# Swapping side chains on a nanobody against a bacterial VOC protein

The target was a bacterial protein containing a VOC (vicinal oxygen chelate) domain. The site spanned strands bearing Phe, Ser, Tyr and Asn side chains, neighboring loops and a helix arginine.

Target sequence: MIEGISAITLGTHDMARAVHFYRSLGFELLYGGEAAAFTSFRAGTGYLNLTAQPDDKHWSWWGRVIFYVADVDGTYERARAADWQPSSTPRDAEWGERYFHLTDPDGHELSFARPLS

Starting nanobody: QVQLVESGGGLVQAGGSLRLSCAASGRSSSLLAVGWFRQAPGKEREIVGAILLPANEPYYADSVRGRVTISRDYAQNTVYLQMNSLKPEDTAVYYCAAALPFEGGKMEDESNYKYWGQGTQVTVSS

Co-folded model of the target and the binder:
């Protein structure tokens, strides 16, 4: 039986920029940092990790990570204040969530969402 | 508050093996890493190895590389240090230690470890 997702580890060519991106959105850094080869952030009961990769390592689109956040609009405003470009403003989905999408500096697609109450 | 309890120390002949256990209790879900340190008589305390929990990858000091293995029992919240091919120079008090999240720094730096066990004696006779 699959019991859960322990971690998601994303590649980055620029650890300093990637760390800045996730910290600006409110992710709590647990280990590593801008100069590290490996950085870990808290993601609920699991982890969001970053691993530095050489410039000749390539990846293509692989899907999307969806993060539930306490305040979707606040997360959006943090992204805008840090000059990141979400694809749209937050909106209410027909399936009952408020959300927006954002691509990180390495091309990994993210969503930030919360159930409507 | 996290509590760490070591066990498994004792007397062993050179060339032998020993398995140390570190059971964690309390608010252990906040831990970043669990490590093993040792202090031989008249020496400074030094890292033996550690495991970084988000990566689930062990680190080993050069002095023991190839002779030790760190493993986890998730159900019992326990970290093990398996030591093989023991030498008299491995005689020391072995401490389990746990770190809270920290930015920068190194796994071998004992100042990054907040919680410590009381230690267990390992004696390797020739």
């Amino acid at each position: 039986m699959i019991e859960g997702i322990s971690a998601i580890t994303l590649g980055t060519h620029d650890m300093a920029r990637a760390v800045h991106f996730y910290r600006s959105l409110g992710f709590e850094l647990l280990y590593g940092g801008e100069a590290a080869a490996f950085t870990s952030f808290r993601a609920g009961t699991g982890y969001l990790n970053l691993t530095a990769q050489p410039d000749d390592k390539h990846w293509s689109w692989w899907g999307r990570v969806i993060f539930y956040v306490a305040d979707v609009d606040g997360t959006y405003e943090r992204a805008r204040a840090a000059d990141w470009q979400p694809s749209s403003t937050p909106r209410d989905a027909e399936w009952g969530e408020r959300y927006f999408h954002l691509t990180d500096p390495d091309g990994h697609e993210l969503s930030f969402a919360r159930p409507l109450s | 508050q996290v509590q760490l309890v070591e066990s498994g120390g004792g007397l062993v002949q050179a060339g032998g093996s020993l398995r140390l256990s570190c059971a964690a209790s309390g608010r252990s879900s906040s831990l970043l890493a669990v490590g093993w340190f040792r202090q031989a008589p008249g020496k400074e305390r030094e890292i033996v190895g550690a495991i970084l929990l988000p990566a689930n990858e062990p680190y080993y000091a050069d002095s023991v590389r190839g002779r030790v293995t760190i493993s986890r029992d998730y159900a019992q919240n326990t970290v093990y240090l398996q030591m093989n091919s023991l030498k008299p120079e491995d005689t020391a008090v072995y401490y389990c230690a746990a770190a809270l999240p920290f930015e920068g720094g190194k796994m071998e730096d004992e100042s990054n470890y907040k919680y410590w066990g009381q230690g267990t004696q390992v004696t390797v006779s020739s």

All structures and binding effects here were computed, not measured. Numbering runs sequentially along each chain, not by an antibody scheme. Every swap was made in the nanobody, and each variant was compared with the parent sequence, the best design up to that point.

## Arginine for Ser29, isoleucine for Leu32

This variant put arginine in place of Ser29 and isoleucine in place of Leu32, both in CDR1. Ser29 had no stable contact, while Leu32 rested against the target's Leu30 and Tyr31. Predictions placed it far above the starting design, and it became the parent sequence. Ile32 kept the same partners and Arg29 found no lasting one, leaving the gain unexplained.

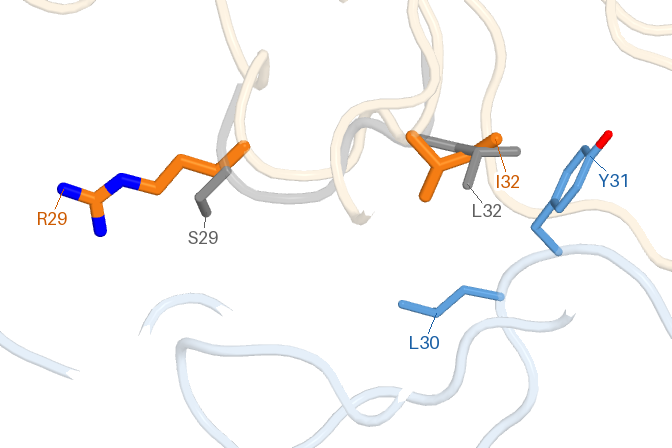
Arg29 and Ile32 near the target's Leu30 and Tyr31, with old side chains gray, new ones orange and target residues blue. The close-ups each come from a single predicted structure, whose polar contacts are dashed; some don't hold up in repeat predictions, and the text doesn't count them.

## Isoleucine for Leu53, leucine for Ala55

CDR2 took isoleucine in place of Leu53, which grazed the target's Tyr47, and leucine in place of Ala55, which lay against its Phe38. The modelled complex was about as tight as before, so the parent sequence stayed. Both contacts persisted, and extra bulk at 55 apparently added little.

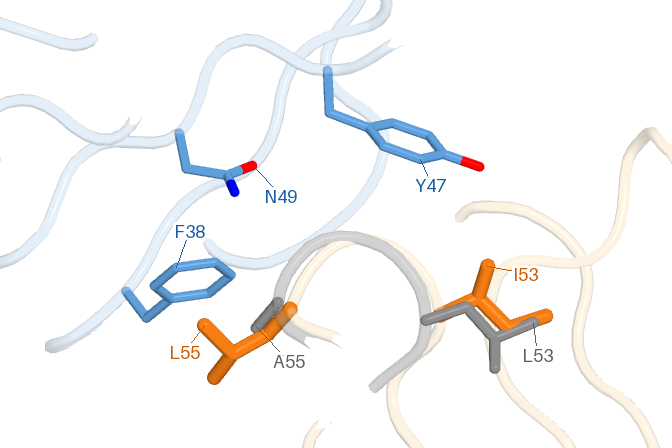
Ile53 and Leu55 with the target's Phe38, Tyr47 and Asn49.

## Glutamate for Pro54

Next came glutamate in place of Pro54, which sat against the target's Ser40 and Tyr47 and hydrogen-bonded through the backbone to its Asn49. Predicted binding fell sharply, and the swap was dropped. No reliable pose emerged; a long, charged side chain may not fit this snug spot.

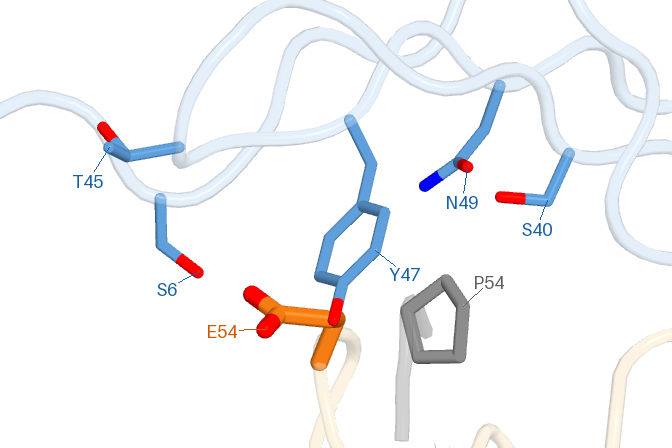
Glu54, laid onto the earlier pose, with the target's Ser40, Tyr47 and Asn49.

## Glycine for Ala55

Glycine in place of Ala55 removed the methyl group touching the target's Phe38. Computed engagement waned, and alanine stayed. Gly55 lost Phe38 and only brushed the target's Asn49, suggesting that the ring needed some side chain to rest against.

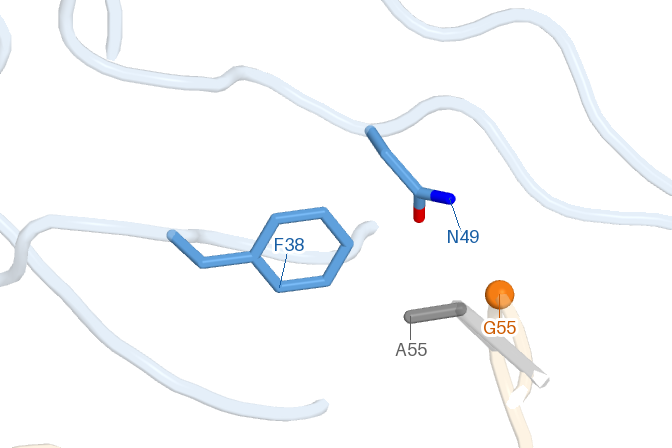
Gly55 with the target's Phe38 and Asn49.

## Arginine for Phe102, glycine for Lys106

CDR3 received arginine in place of Phe102 and glycine in place of Lys106. Phe102 shared a backbone hydrogen bond with the target's Leu30 and leaned on its Tyr31, which Lys106 grazed. The expected effect was much weaker binding, and neither swap was kept. The backbone bond survived, but both positions lost Tyr31, as did the nanobody's Met107. Uncovering that ring was probably costly.

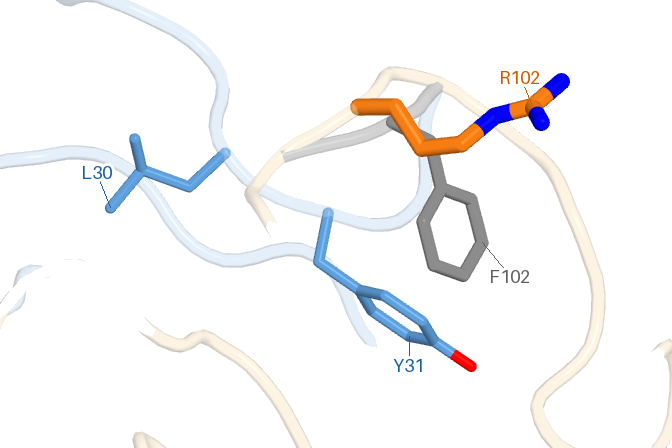
Arg102 with the target's Leu30 and Tyr31.

## Serine for Pro54

Serine in place of Pro54 changed the residue facing the target's Ser40, Tyr47 and Asn49. Predicted affinity was higher, making this the parent sequence. Ser54 kept the Tyr47 contact and the Asn49 backbone bond, and added a hydrogen bond to Ser40. Its small hydroxyl likely supplied a polar partner without crowding.

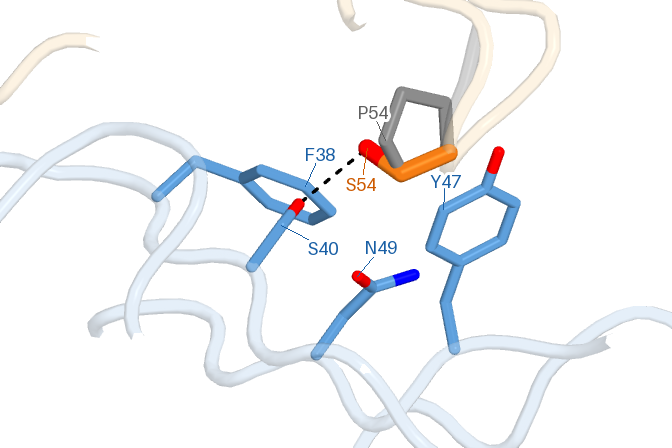
Ser54 with the target's Ser40, Tyr47 and Asn49.

## Valine for Leu53, tryptophan for Ser54

This variant combined valine in place of Leu53, at the edge of the target's Tyr47, with tryptophan in place of Ser54, the partner of its Ser40. Calculations put it far below the parent sequence, which stood. Val53 met Tyr47, and Trp54 spread across the target's Tyr31, Phe38, Ser40 and Tyr47. However, both hydrogen bonds at 54 vanished, and the nanobody's Leu52 and Ala55 lost their contacts. The large ring plausibly displaced its neighbors.

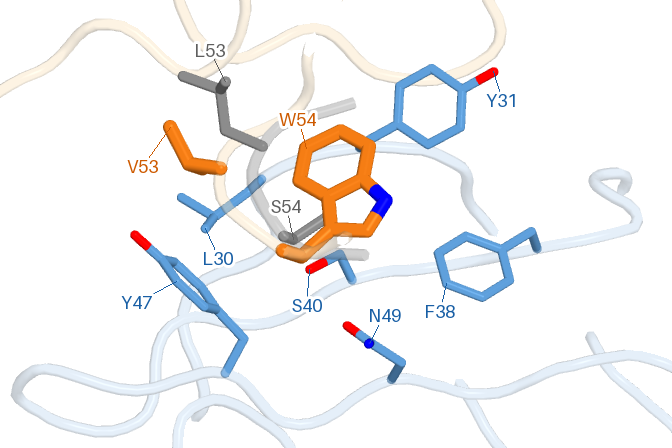
Val53 and Trp54 with the target's Tyr31, Phe38, Ser40 and Tyr47.

## Phenylalanine for Leu31, tyrosine for Gly105

Phenylalanine went in place of Leu31, which had no stable contact, and tyrosine in place of Gly105, which skimmed the target's Tyr31. The complex was predicted to be looser, and both were discarded. Phe31 grazed the target's Tyr47, while Tyr105 touched its Tyr31, Ala35 and Ala36 and made a backbone hydrogen bond to Tyr31. These added contacts did not explain the loss.

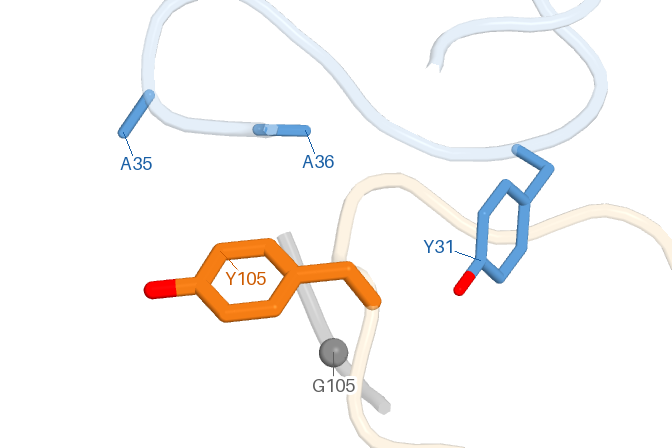
Tyr105 with the target's Tyr31, Ala35 and Ala36.

## Phenylalanine for Leu52

Phenylalanine in place of Leu52 altered a CDR2 side chain bridging the target's Tyr31 and Phe38. Modelled binding fell steeply, so leucine remained. Phe52 held only Tyr31, and the nanobody's Met107 lost that residue. A rigid ring seemed the wrong shape for this gap.

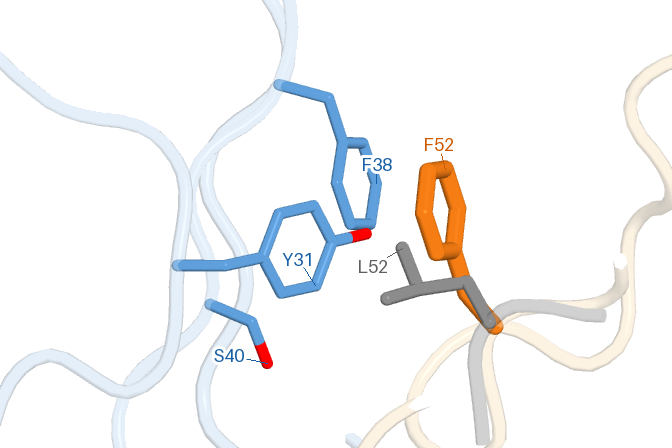
Phe52 with the target's Tyr31 and Phe38.

## Valine for Pro101, leucine for Phe102

Here valine in place of Pro101, which touched the target's Leu30, joined leucine in place of Phe102, which contacted its Leu30 and Tyr31. Predicted engagement persisted about unchanged, as did the parent sequence. Both positions kept their contacts, suggesting that aliphatic side chains could serve. The nanobody's Gly104 and Met107 lost their hold, perhaps offset by new CDR1 backbone bonds to the target's Arg42 and Tyr47.

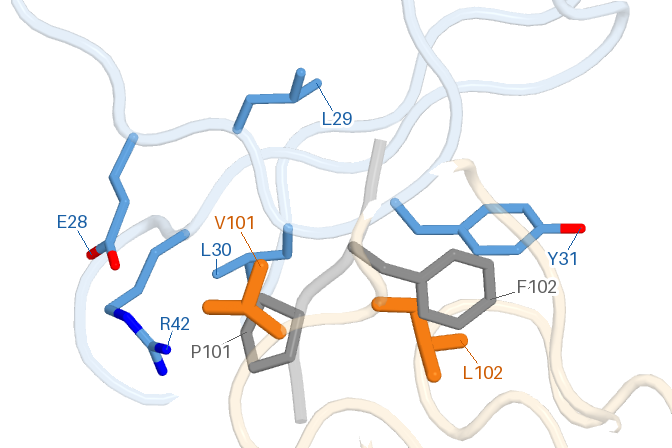
Val101 and Leu102 with the target's Leu30, Tyr31 and Arg42.

## Glutamine for Ala55

Glutamine in place of Ala55 set a longer, polar side chain beside the target's Phe38. Binding was expected to be neither stronger nor weaker, and alanine was retained. Gln55 still lay against Phe38, a contact for which a methyl group apparently sufficed.

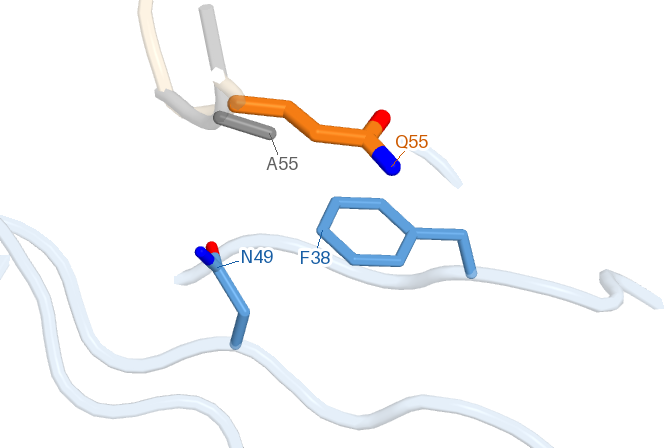
Gln55 with the target's Phe38 and Asn49.

## Proline for Ser54, lysine for Glu103

Proline returned in place of Ser54, the partner of the target's Ser40, alongside lysine in place of Glu103, which formed a salt bridge with its Arg23 and touched its Leu29. Computed affinity was much lower, and neither swap survived. Pro54 gave up the Ser40 hydrogen bond, and Lys103 kept Leu29 but brought positive charge near Arg23. The drop exceeded the earlier gap between serine and proline, so repulsion probably contributed.

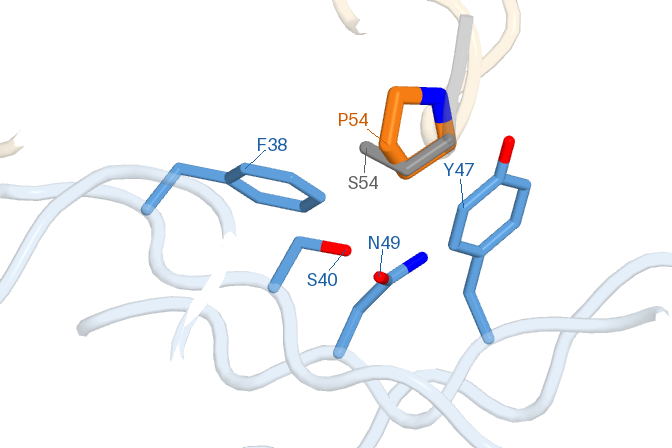
Pro54 with the target's Ser40, Tyr47 and Asn49.

## Isoleucine for Glu57, glutamate for Ser111

This variant had isoleucine in place of Glu57 in CDR2 and glutamate in place of Ser111 in CDR3. Neither old residue consistently reached the target. Predictions ranked it above the parent sequence, which it replaced. Ile57 settled against the target's Phe38, while Glu111 found no regular partner. Extra hydrophobic cover for the ring was a plausible cause, though neither swap was tested alone.

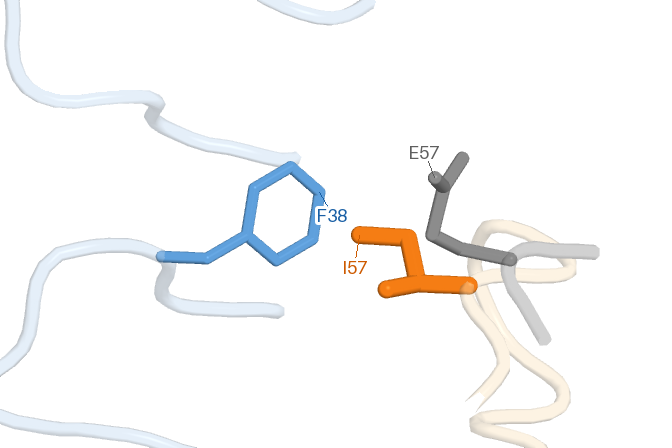
Ile57 with the target's Phe38.

## Phenylalanine for Arg29, leucine for Ile32

CDR1 took phenylalanine in place of Arg29, which by then brushed the target's Arg42 and Thr45, and leucine in place of Ile32, which rested on its Leu30 and Tyr31. The modelled complex was far looser, and the pair was dropped. Phe29 grazed the target's Arg42 and Tyr47, and Leu32 kept both partners, so the contacts offered little explanation.

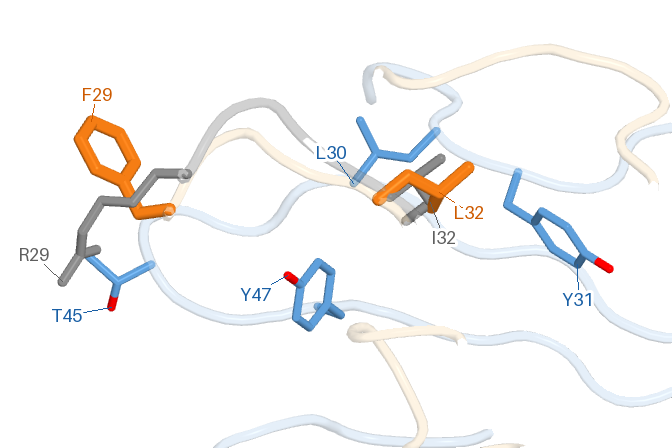
Phe29 and Leu32 with the target's Leu30, Tyr31 and Tyr47.

## Methionine for Leu52

Methionine in place of Leu52 put a flexible chain between the target's Tyr31 and Phe38. Predicted binding fell, and leucine stayed. Met52 reached both rings, so leucine's advantage may have come from its branched shape.

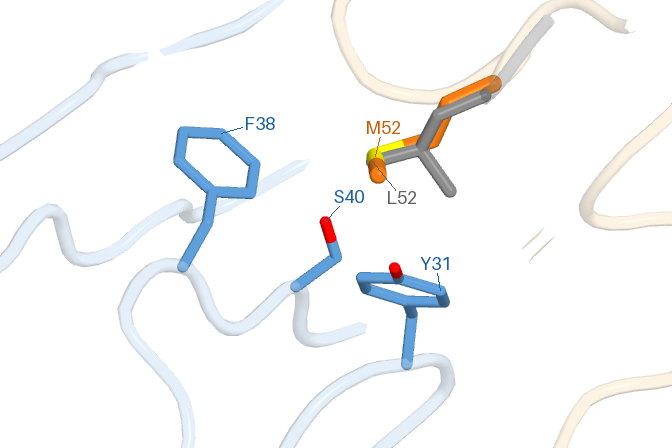
Met52 with the target's Tyr31 and Phe38.

## Leucine for Phe102, proline for Gly104

Leucine in place of Phe102 came with proline in place of Gly104. The old residues made backbone hydrogen bonds to the target's Leu30 and Gly32, respectively, and Phe102 also touched its Tyr31. Computed engagement waned markedly, and neither was adopted. Leu102 kept its contacts, but Pro104 lay against Tyr31 and Gly32 without the bond. The pose shifted, adding CDR1 contacts while breaking the salt bridge and the contacts of the nanobody's Ile57 and Pro101. Leu102 had been tolerated earlier, so suspicion fell on proline, which is rigid and lacks a backbone NH.

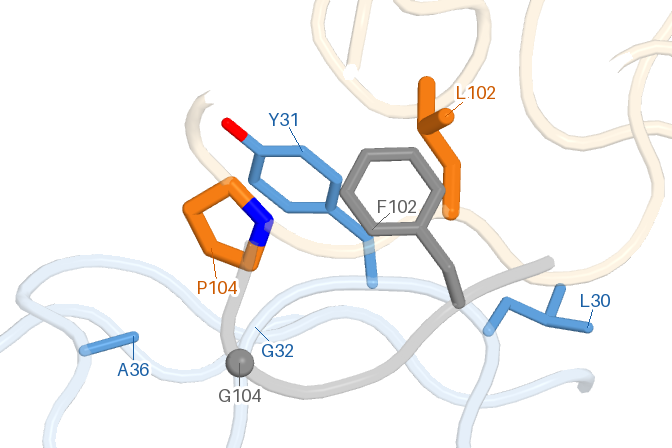
Leu102 and Pro104 with the target's Leu30, Tyr31 and Gly32.

## Methionine for Leu52, phenylalanine for Pro101

Methionine in place of Leu52, between the target's Tyr31 and Phe38, was paired with phenylalanine in place of Pro101, beside its Leu30. Binding was expected to be much weaker, and the parent sequence stood. Both positions kept their partners and CDR1 gained contacts with the target's Tyr47, but the nanobody's Gly104 and Met107 lost theirs. Methionine alone had cost less, implying that the bulky ring added to the loss.

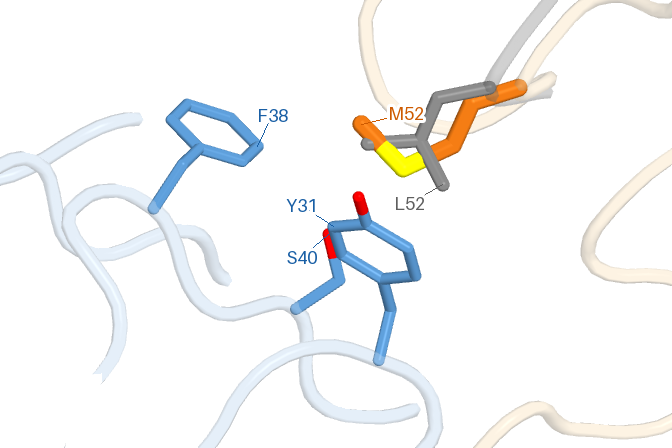
Met52 with the target's Tyr31 and Phe38.

## What the predictions favor

The best design carried Arg29, Ile32, Ser54, Ile57 and Glu111. It had a confidently modelled interface and was predicted to bind far better than the starting nanobody.

Final nanobody: QVQLVESGGGLVQAGGSLRLSCAASGRSRSLIAVGWFRQAPGKEREIVGAILLSANIPYYADSVRGRVTISRDYAQNTVYLQMNSLKPEDTAVYYCAAALPFEGGKMEDEENYKYWGQGTQVTVSS

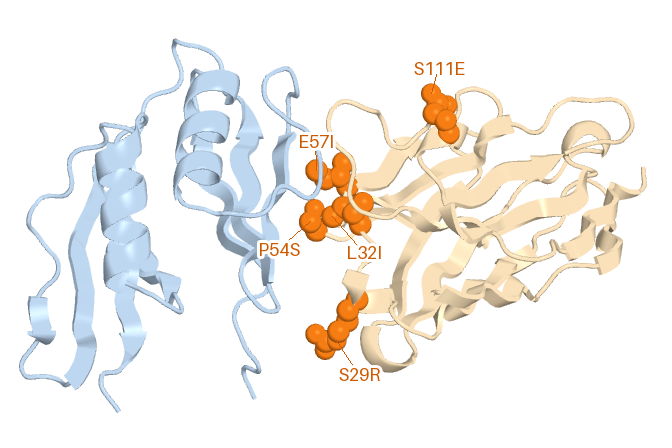
The final complex, with the target pale blue, the nanobody pale orange and changed side chains as orange spheres.

The predictions favor moderately sized hydrophobic cover for the target's Leu30, Tyr31 and Phe38. On the nanobody, that means leucine at 52, at least a methyl group at 55, proline or valine at 101, phenylalanine or leucine at 102, and Met107. Arg29 with Ile32, and Ile57 with Glu111, are supported only as pairs.

Among polar contacts, they favor serine at 54 facing the target's Ser40 and Asn49, glutamate at 103 opposite its Arg23, and backbone bonds from 102 and Gly104 to its Leu30 and Gly32.

They disfavor phenylalanine or methionine at 52, glutamate at 54 and glycine at 55. On evidence from paired swaps, they also discourage bulky rings at 54 or 101, positive charge at 102 or 103, and proline at 104.